The binder covered a mostly helical surface of a CBS domain containing protein from Anaeromyxobacter, where a strip of hydrophobic side chains lay between charged edges. All structures and effects on binding described here were computed by prediction, and none was measured experimentally.

Target sequence: MIQEREAAGELEPLEGDEGEPDVGRDRHVGRELLRTPLAEVKRGEPVTVAPDATVAEGIALMRERRVSALLVVANDDGRRLAGIFTERDLLERALPVPGYAGAPIAQFMTRDPETLHPSDPVAYAVNKMSVGRFRHVPLVDGEGRPAGMFSIRDLADFVVELCAEEVLNLPPEPELAMHPRPEGE

Starting minibinder, 63 residues: MSEKERLRKIVKELIRALPDMLDGKNDELAIEIMKAFIELYSGEDIEKKIEKLEKILKKVESQ

Modelled complex:
């Protein structure tokens, strides 16, 4: 009967969830993942760089911060996303160019990447990574300013953590409570 | 072995494999694993979940 009480919530604004039993323990991975905002899965500021920083400086920053991509932000107020510089950009675009290490990172970055908002659900990132084959999705606010970055590894870590708690912690069959009669009979 | 224990074993093997598959060569299969994990708590019966995950595990083992 729990659904009817939950469904009636929109018609009775006078009460909160005070009467609901403790059903939240059975967290459903699919529902949690689909609705979880990206900012809750990957917290913290993105690693950013100015467009005129050199590729060598970008590589050093990626190694220091242990990230595989940098968000390149505009020089003016340093506010808007100009691009993303990834390990793939380094390998495929920069490395073949003599003198690449001293060149500006903007010369080799991916311009105008597809983005999401930090409040967007994780499900949107799954779709972009699956369809567009992106390994990194920049997060921007309503004015196009960097707000985070979500990677395929962030997704894997999130899914594994939730799934491990729900599946790997499943109790063995409850032999003492397991009787031929189902619950509710 | 119970169906729940079979499911748990397959999930453990896929969880163990997943980090090494995020190498750029196996991203499509890694995403398939993650989508299957998202669907674990669907209304499908446990035997269908096991069959789906076993197919994915075979693909992983053939890499």
């Amino acid at each position: 009967m729990i659904q009817e009480r939950e469904a009636a919530g929109e018609l009775e604004p006078l009460e909160g969830d005070e009467g609901e039993p403790d059903v939240g323990r059975d967290r459903h991975v699919g529902r949690e993942l689909l609705r979880t905002p990206l900012a809750e899965v990957k917290r913290g500021e993105p690693v950013t760089v100015a467009p005129d920083a050199t590729v060598a400086e970008g590589i050093a920053l990626m190694r220091e911060r242990r990230v595989s991509a940098l968000l390149v932000v505009a020089n003016d107020d340093g506010r808007r996303l100009a691009g993303i510089f990834t390990e793939r950009d380094l390998l495929e675009r920069a490395l073949p160019v003599p003198g690449y290490a001293g060149a500006p990172i903007a010369q080799f970055m991916t311009r105008d990447p597809e983005t999401l908002h930090p409040s967007d659900p994780v499900a949107y990132a799954v779709n972009k990574m699956s369809v567009g084959r992106f390994r990194h999705v920049p997060l921007v606010d309503g004015e196009g300013r960097p707000a985070g970055m979500f990677s395929i590894r962030d997704l894997a870590d999130f899914v594994v953590e939730l799934c491990a708690e729900e599946v790997l912690n499943l109790p063995p069959e409850p032999e003492l409570a397991m009787h031929p009669r189902p619950e509710g009979e | 072995m119970s169906e729940k224990e079979r499911l748990r074993k397959i999930v453990k093997e896929l969880i163990r494999a997943l980090p090494d598959m995020l190498d750029g060569k196996n991203d499509e299969l890694a995403i398939e694993i993650m989508k299957a994990f998202i669907e674990l708590y669907s209304g499908e019966d446990i035997e269908k979940k096991i069959e789906k995950l076993e197919k994915i595990l075979k693909k992983v083992e053939s890499q």

Target residues I152, L155, A156, V159, V160 and C163 formed the middle of the strip. At one end lay the target's loop arginines R133 and R135, and at the other its E166, V167 and L168. The starting binder covered this surface with I15, L18 and L22 from helix 1 and I31, M34, F37 and Y41 from helix 2, while its D27 and E28 paired with the arginines. Each candidate was built on the current lead, initially the starting design, and compared with it.

## Candidate 1: L22I/I31P

Binder L22 rested on target I152, R153 and A156 and made a backbone hydrogen bond to R135, while binder I31 touched target M129, S130 and I152. The modelled interface deteriorated sharply with these changes, and the binder could not be placed reliably. Proline lacks the amide hydrogen that a helix needs and may have disrupted helix 2, though its effect was not separated from that of L22I.

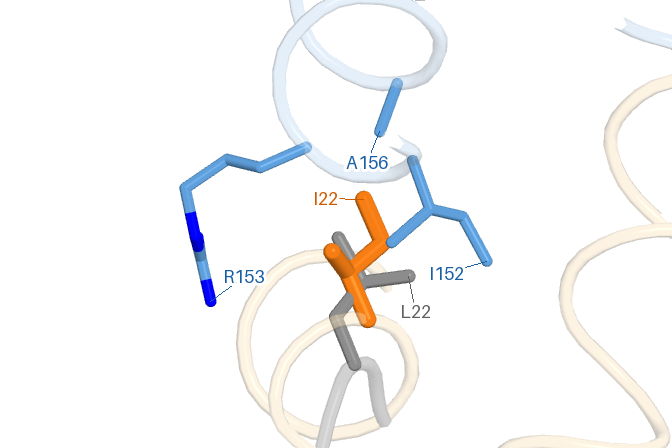
L22I laid onto the earlier pose near target I152, R153 and A156, with the old side chain gray, the new one orange and target residues blue. Dashes in these pictures mark polar contacts in a single prediction; some don't hold up in repeat predictions, and the text doesn't count them.

## Candidate 2: L22F/E28K

Binder L22, next to target I152, became aromatic, and E28, the salt bridge partner of target R133, reversed its charge. The result was a large predicted loss. In a shifted pose, F22 lay against target I152, L155 and A156 without the backbone hydrogen bond, and K28 sat close to target R133. Repulsion between those positive charges probably contributed, as may the bulk of the ring.

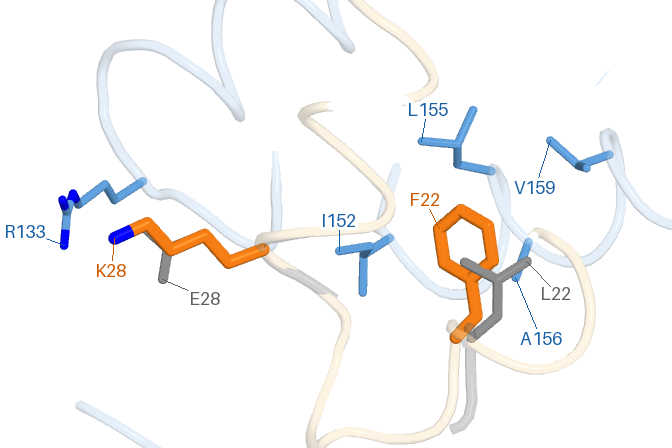
L22F/E28K with target R133, I152, L155, A156 and V159, the old binder laid onto the new pose.

## Candidate 3: I15L/L22Y/D27W

Binder I15 touched target V160, L22 and D27 both met target I152, and D27 also formed a salt bridge with target R135. This candidate came out far behind in the prediction. No dependable pose emerged, but removing a charge pair while crowding large rings into the same area was a plausible cause.

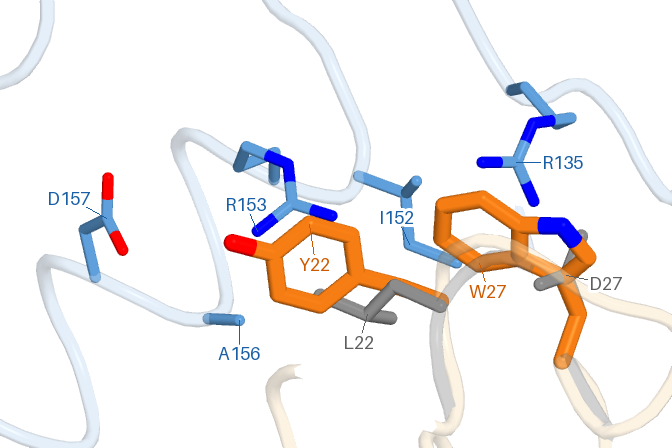
L22Y/D27W laid onto the earlier pose beside target R135, I152, R153, A156 and D157.

## Candidate 4: K12E/M34I/Y41F

Binder K12 grazed target L168, M34 lay on target L155, A156 and V159, and Y41 leaned on target E166. The modelled interface improved, making this the current lead. The binder shifted, E12 settled against target L168, and I34 kept target L155 and A156. F41 reached target V29, L162 and C163 as well as E166. Losing the hydroxyl may have let the ring enter this largely nonpolar patch, although none of the changes was tested alone.

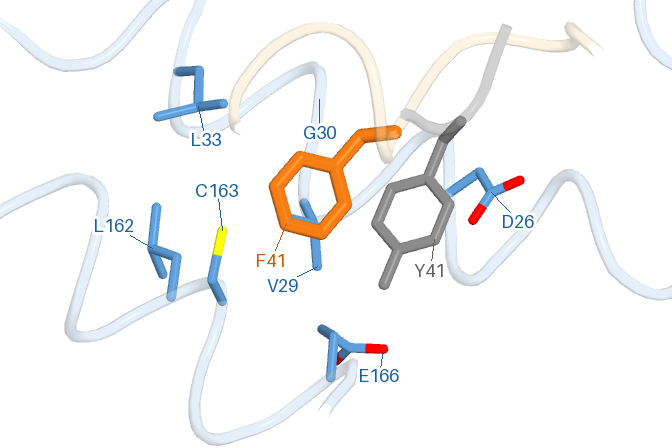
Y41F among target V29, G30, L33, L162, C163 and E166.

## Candidate 5: E12L/L40Y/F41W

In the current lead, E12 touched target L168, L40 skimmed target C163 and V167, and F41 occupied the patch around target L162. Replacing them was predicted to diminish binding greatly. The pose moved, with L12 meeting target V167 and Y40 just reaching target L170. W41 gained a backbone hydrogen bond to target H28 but left L162 and C163, suggesting that tryptophan was too large for the phenylalanine's place.

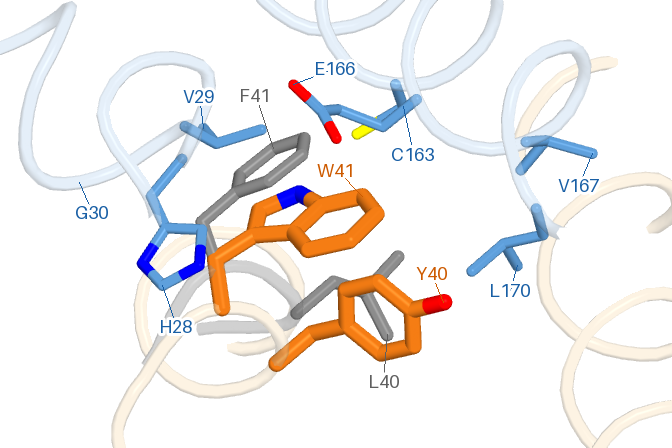
L40Y/F41W near target H28, V29, C163, E166, V167 and L170.

## Candidate 6: V11L/L18V/P19V

Along binder helix 1, V11 contacted target L168, L18 covered target A156, and P19 brushed target R153. These changes were predicted to be strongly deleterious. The binder's position became uncertain, leaving no contacts to interpret. Valine is shorter than leucine and less suited to helices, so V18 may have covered target A156 poorly.

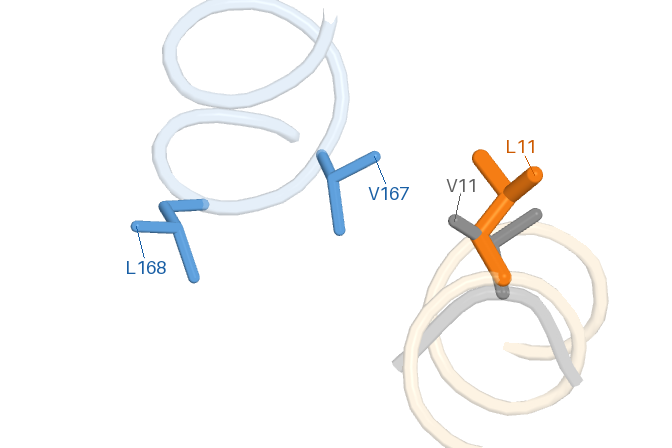
V11L beside target V167 and L168.

## Candidate 7: I15V

This change removed a single carbon from binder I15, which sat against target V160. A large predicted loss followed. V15 still touched the same residue, but the pose shifted. The binder may have had to move to keep the shorter side chain in contact, at a cost to the overall fit.

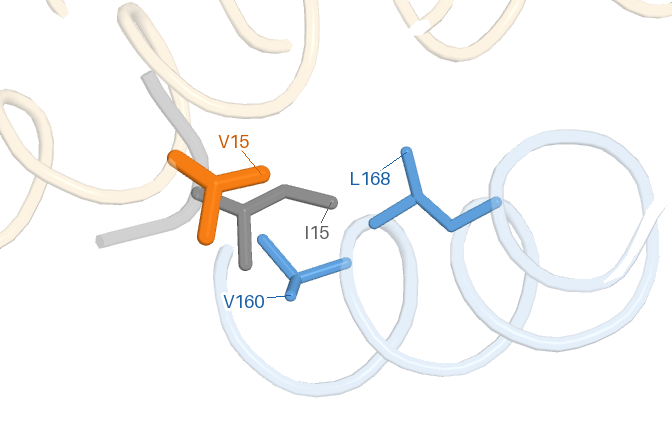
I15V with target V160 and L168.

## Candidate 8: P19G

Binder P19, in helix 1, had only a glancing contact with target R153. Glycine there was predicted to boost binding and was carried forward. G19 itself made no lasting contact, but binder L7 now met target V167, and binder K25 approached the like-charged target R135. The benefit was probably indirect, perhaps because helix 1 could settle differently without the proline ring.

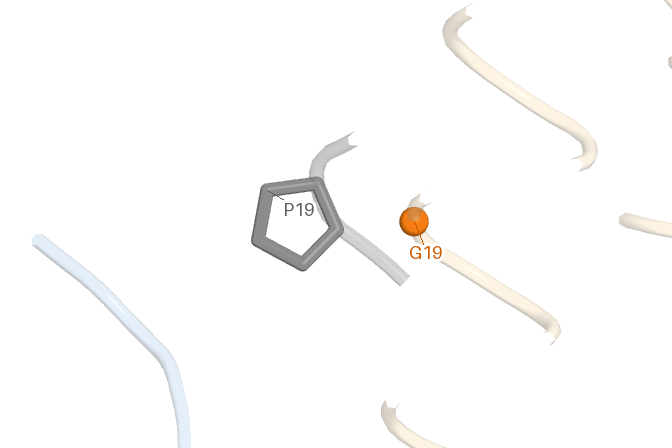
P19G, with no target residue near enough to be drawn.

## Candidate 9: R8F/I31V

Binder R8 lay along target L168, and I31 now touched target S130 and I152. With both replaced, the modelled interface deteriorated badly. F8 found no steady partner in the altered pose, and V31 kept only target S130. Binder V11 and E12 also left target L168, and D27 left target I152. Looser packing at both ends of the strip likely explained the result.

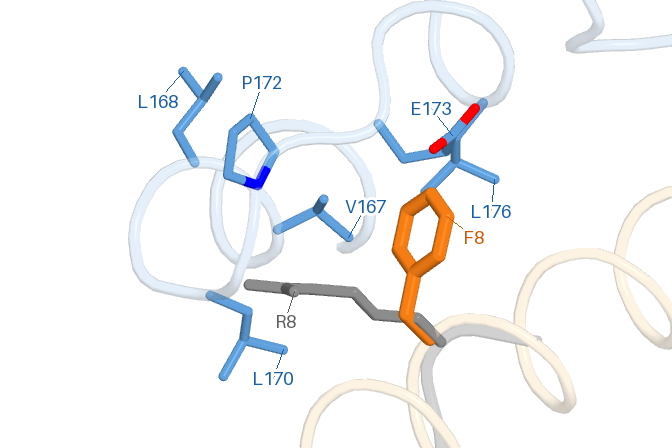
R8F near target V167, L168, L170, P172, E173 and L176.

## Candidate 10: I15L/F41Y

Binder I15, on target V160, became its isomer, while F41, among target V29, G30, L162, C163 and E166, reverted to tyrosine. The pair fell far behind in the prediction and gave no trustworthy pose. Tyrosine had been compatible with a defined pose in the starting design, which cast some suspicion on I15L, but either change could have been responsible.

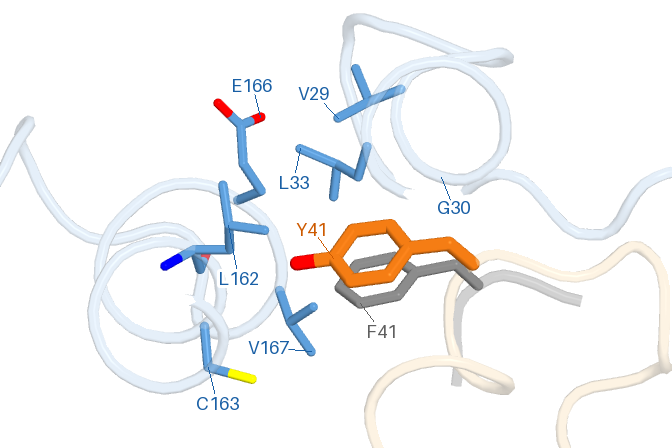
F41Y among target V29, G30, L33, L162, C163 and E166.

## Candidate 11: K25Y/I31M

K25, in the loop between binder helices 1 and 2, formed a salt bridge with target E87 but lay near the positive R135. Binder I31 contacted target S130 and I152. Together the changes brought a predicted gain, and this became the current lead. Y25 hydrogen bonded to target E87 and lay against R135, apparently keeping a polar partner while relieving repulsion. M31 reached target M129, I152 and L155, a hydrophobic group that may suit a long, flexible side chain. Binder V11 lost its contact with target L168, and the credit could not be divided between the changes.

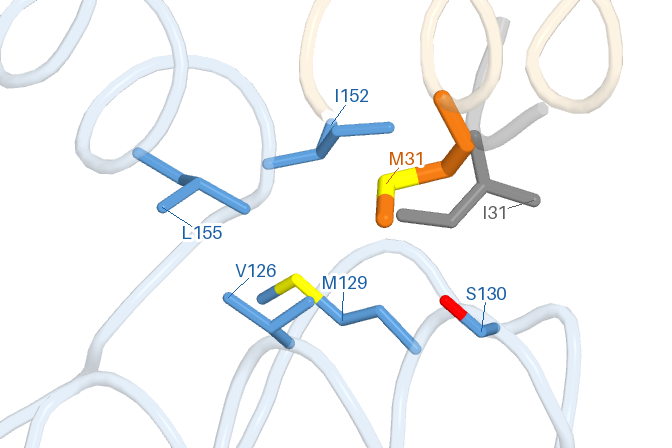
I31M with target V126, M129, S130, I152 and L155.

## Candidate 12: R8W/E12F/M31L

Binder R8 now only grazed target V167 and L168, E12 rested on target L168, and M31 spanned target M129, I152 and L155. The predicted loss from changing them was large. As the pose shifted, W8 settled on target V167 and L168, but F12 had no stable contact and L31 fell short of target L155. The tryptophan's packing apparently did not make up for what was given up.

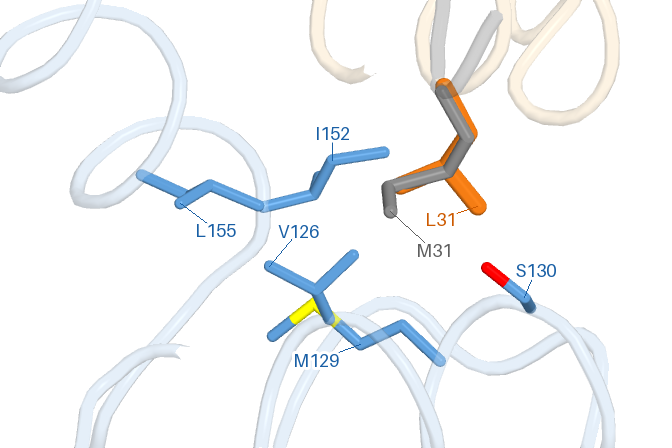
M31L with target V126, M129, S130, I152 and L155.

## Candidate 13: I15N/F37N/S42E

Binder I15 covered target V160, F37 covered target V159 and C163, and the loop residue S42 lightly touched target D26. This combination was predicted to diminish binding severely. The asparagines kept the same neighbors in a shifted pose, while E42 had no steady partner. Burying polar amides against nonpolar side chains was the likely cost, since they give up hydrogen bonds to water for little in return.

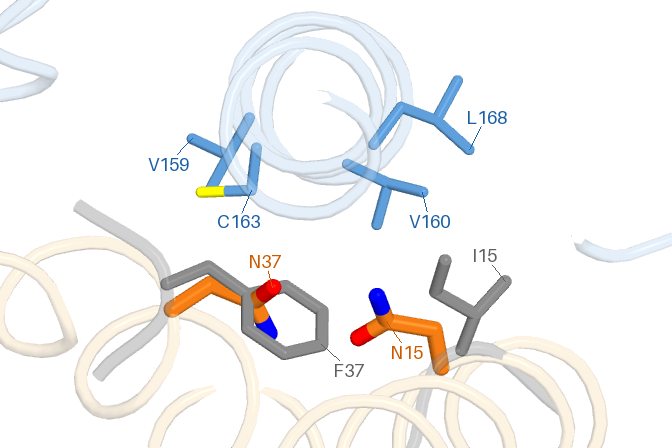
I15N/F37N against target V159, V160, C163 and L168.

## Candidate 14: L22A/K48E

Binder L22 lay on target I152 and R153, whereas K48, in helix 3, had no persistent target contact. The modelled interface deteriorated greatly. A22 kept the backbone hydrogen bond to target R135 but lost I152, and E48 remained unengaged. The binder moved, and its Y25 parted from target E87 and R135, suggesting that leucine's bulk had helped position the neighboring loop.

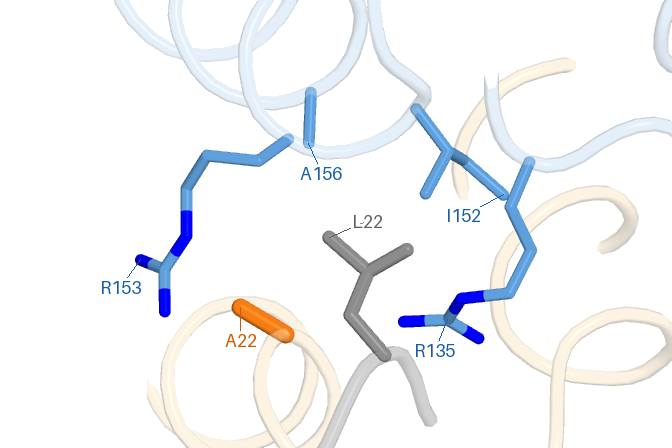
L22A beside target R135, I152, R153 and A156.

## Candidate 15: A30I/E44H

Binder A30, in helix 2, only just reached target I152, and the loop residue E44 had no regular partner on the target. The changes were predicted to be highly deleterious. I30 pressed on target I152 and H44 stayed free, but in the shifted pose binder Y25 lost target E87 and R135, and binder D27 lost target I152. The larger residue at position 30 may have acted as a wedge.

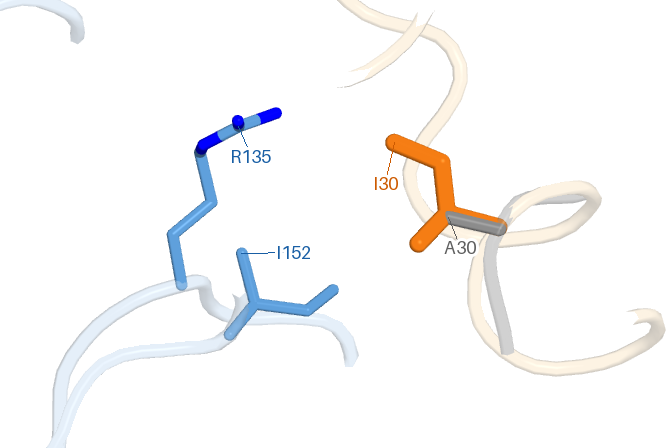
A30I with target R135 and I152, the old binder laid onto the new pose.

## Candidate 16: I34Q/I38F

On binder helix 2, I34 touched target L155 and A156, and I38 touched target L34 and V159. The prediction put this candidate far behind, with no reliable placement of the binder. A polar group in the hydrophobic center, a bulky ring one turn away, or both may have spoiled the fit.

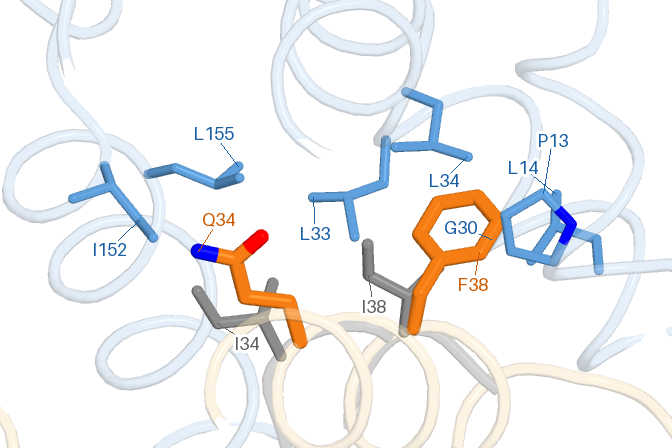
I34Q/I38F laid onto the earlier pose near target G30, L33, L34, I152 and L155.

## Candidate 17: F37Y

This change added a hydroxyl to binder F37, which rested on target V159 and C163. On its own it produced a large predicted loss. Y37 touched target V159 and V160 but left C163. Binder I38 traded target L34 for V126, F41 lost target L33, and M31 gained target S130. The hydroxyl probably fitted this nonpolar site poorly and disturbed the packing around it.

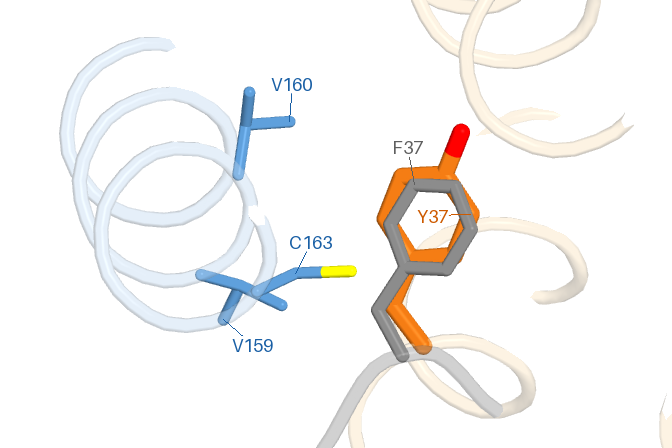
F37Y against target V159, V160 and C163.

## The final design and what the target wants

Candidate 11 was the best design overall, carrying K12E/P19G/K25Y/I31M/M34I/Y41F. It came out far ahead of the starting design in the prediction, with a confidently modelled interface.

Final sequence: MSEKERLRKIVEELIRALGDMLDGYNDELAMEIIKAFIELFSGEDIEKKIEKLEKILKKVESQ

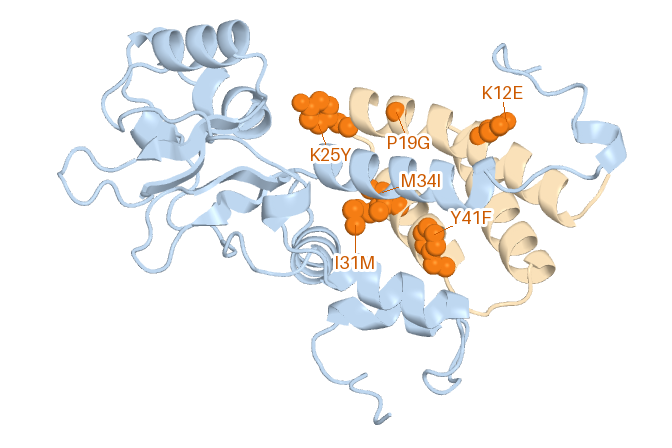
The whole final complex, with the target pale blue, the binder pale orange and side chains that differ from the start as orange spheres.

The predictions favored closely fitted hydrophobic side chains along the central strip. On binder helix 1, these were I15 on target V160, L18 on target A156 and L22 on target I152. On helix 2, they were a flexible M31 reaching target M129 and L155, aliphatic I34 and I38, and phenylalanines at 37 and 41 around target C163. Single changes gave the clearest evidence, supporting isoleucine over valine at 15, phenylalanine over tyrosine at 37, and glycine over proline at 19. The other preferences were inferred from contacts and combined changes.

At the edges, the predictions favored complementary polar groups. Binder D23, D27 and E28 paired with target R153, R135 and R133, respectively, binder K49 paired with target D26, and binder Y25 linked target E87 and R135. They disfavored candidates that put positive charge beside target R133, polar groups on the hydrophobic strip or proline in helix 2, as well as those that shortened binder residues 15, 22 or 31 or added bulk at 22, 30, 38 or 41. A new local contact often came with a shifted pose and lost contacts elsewhere, so the fit of the whole surface appeared to matter more than added size or hydrophobicity.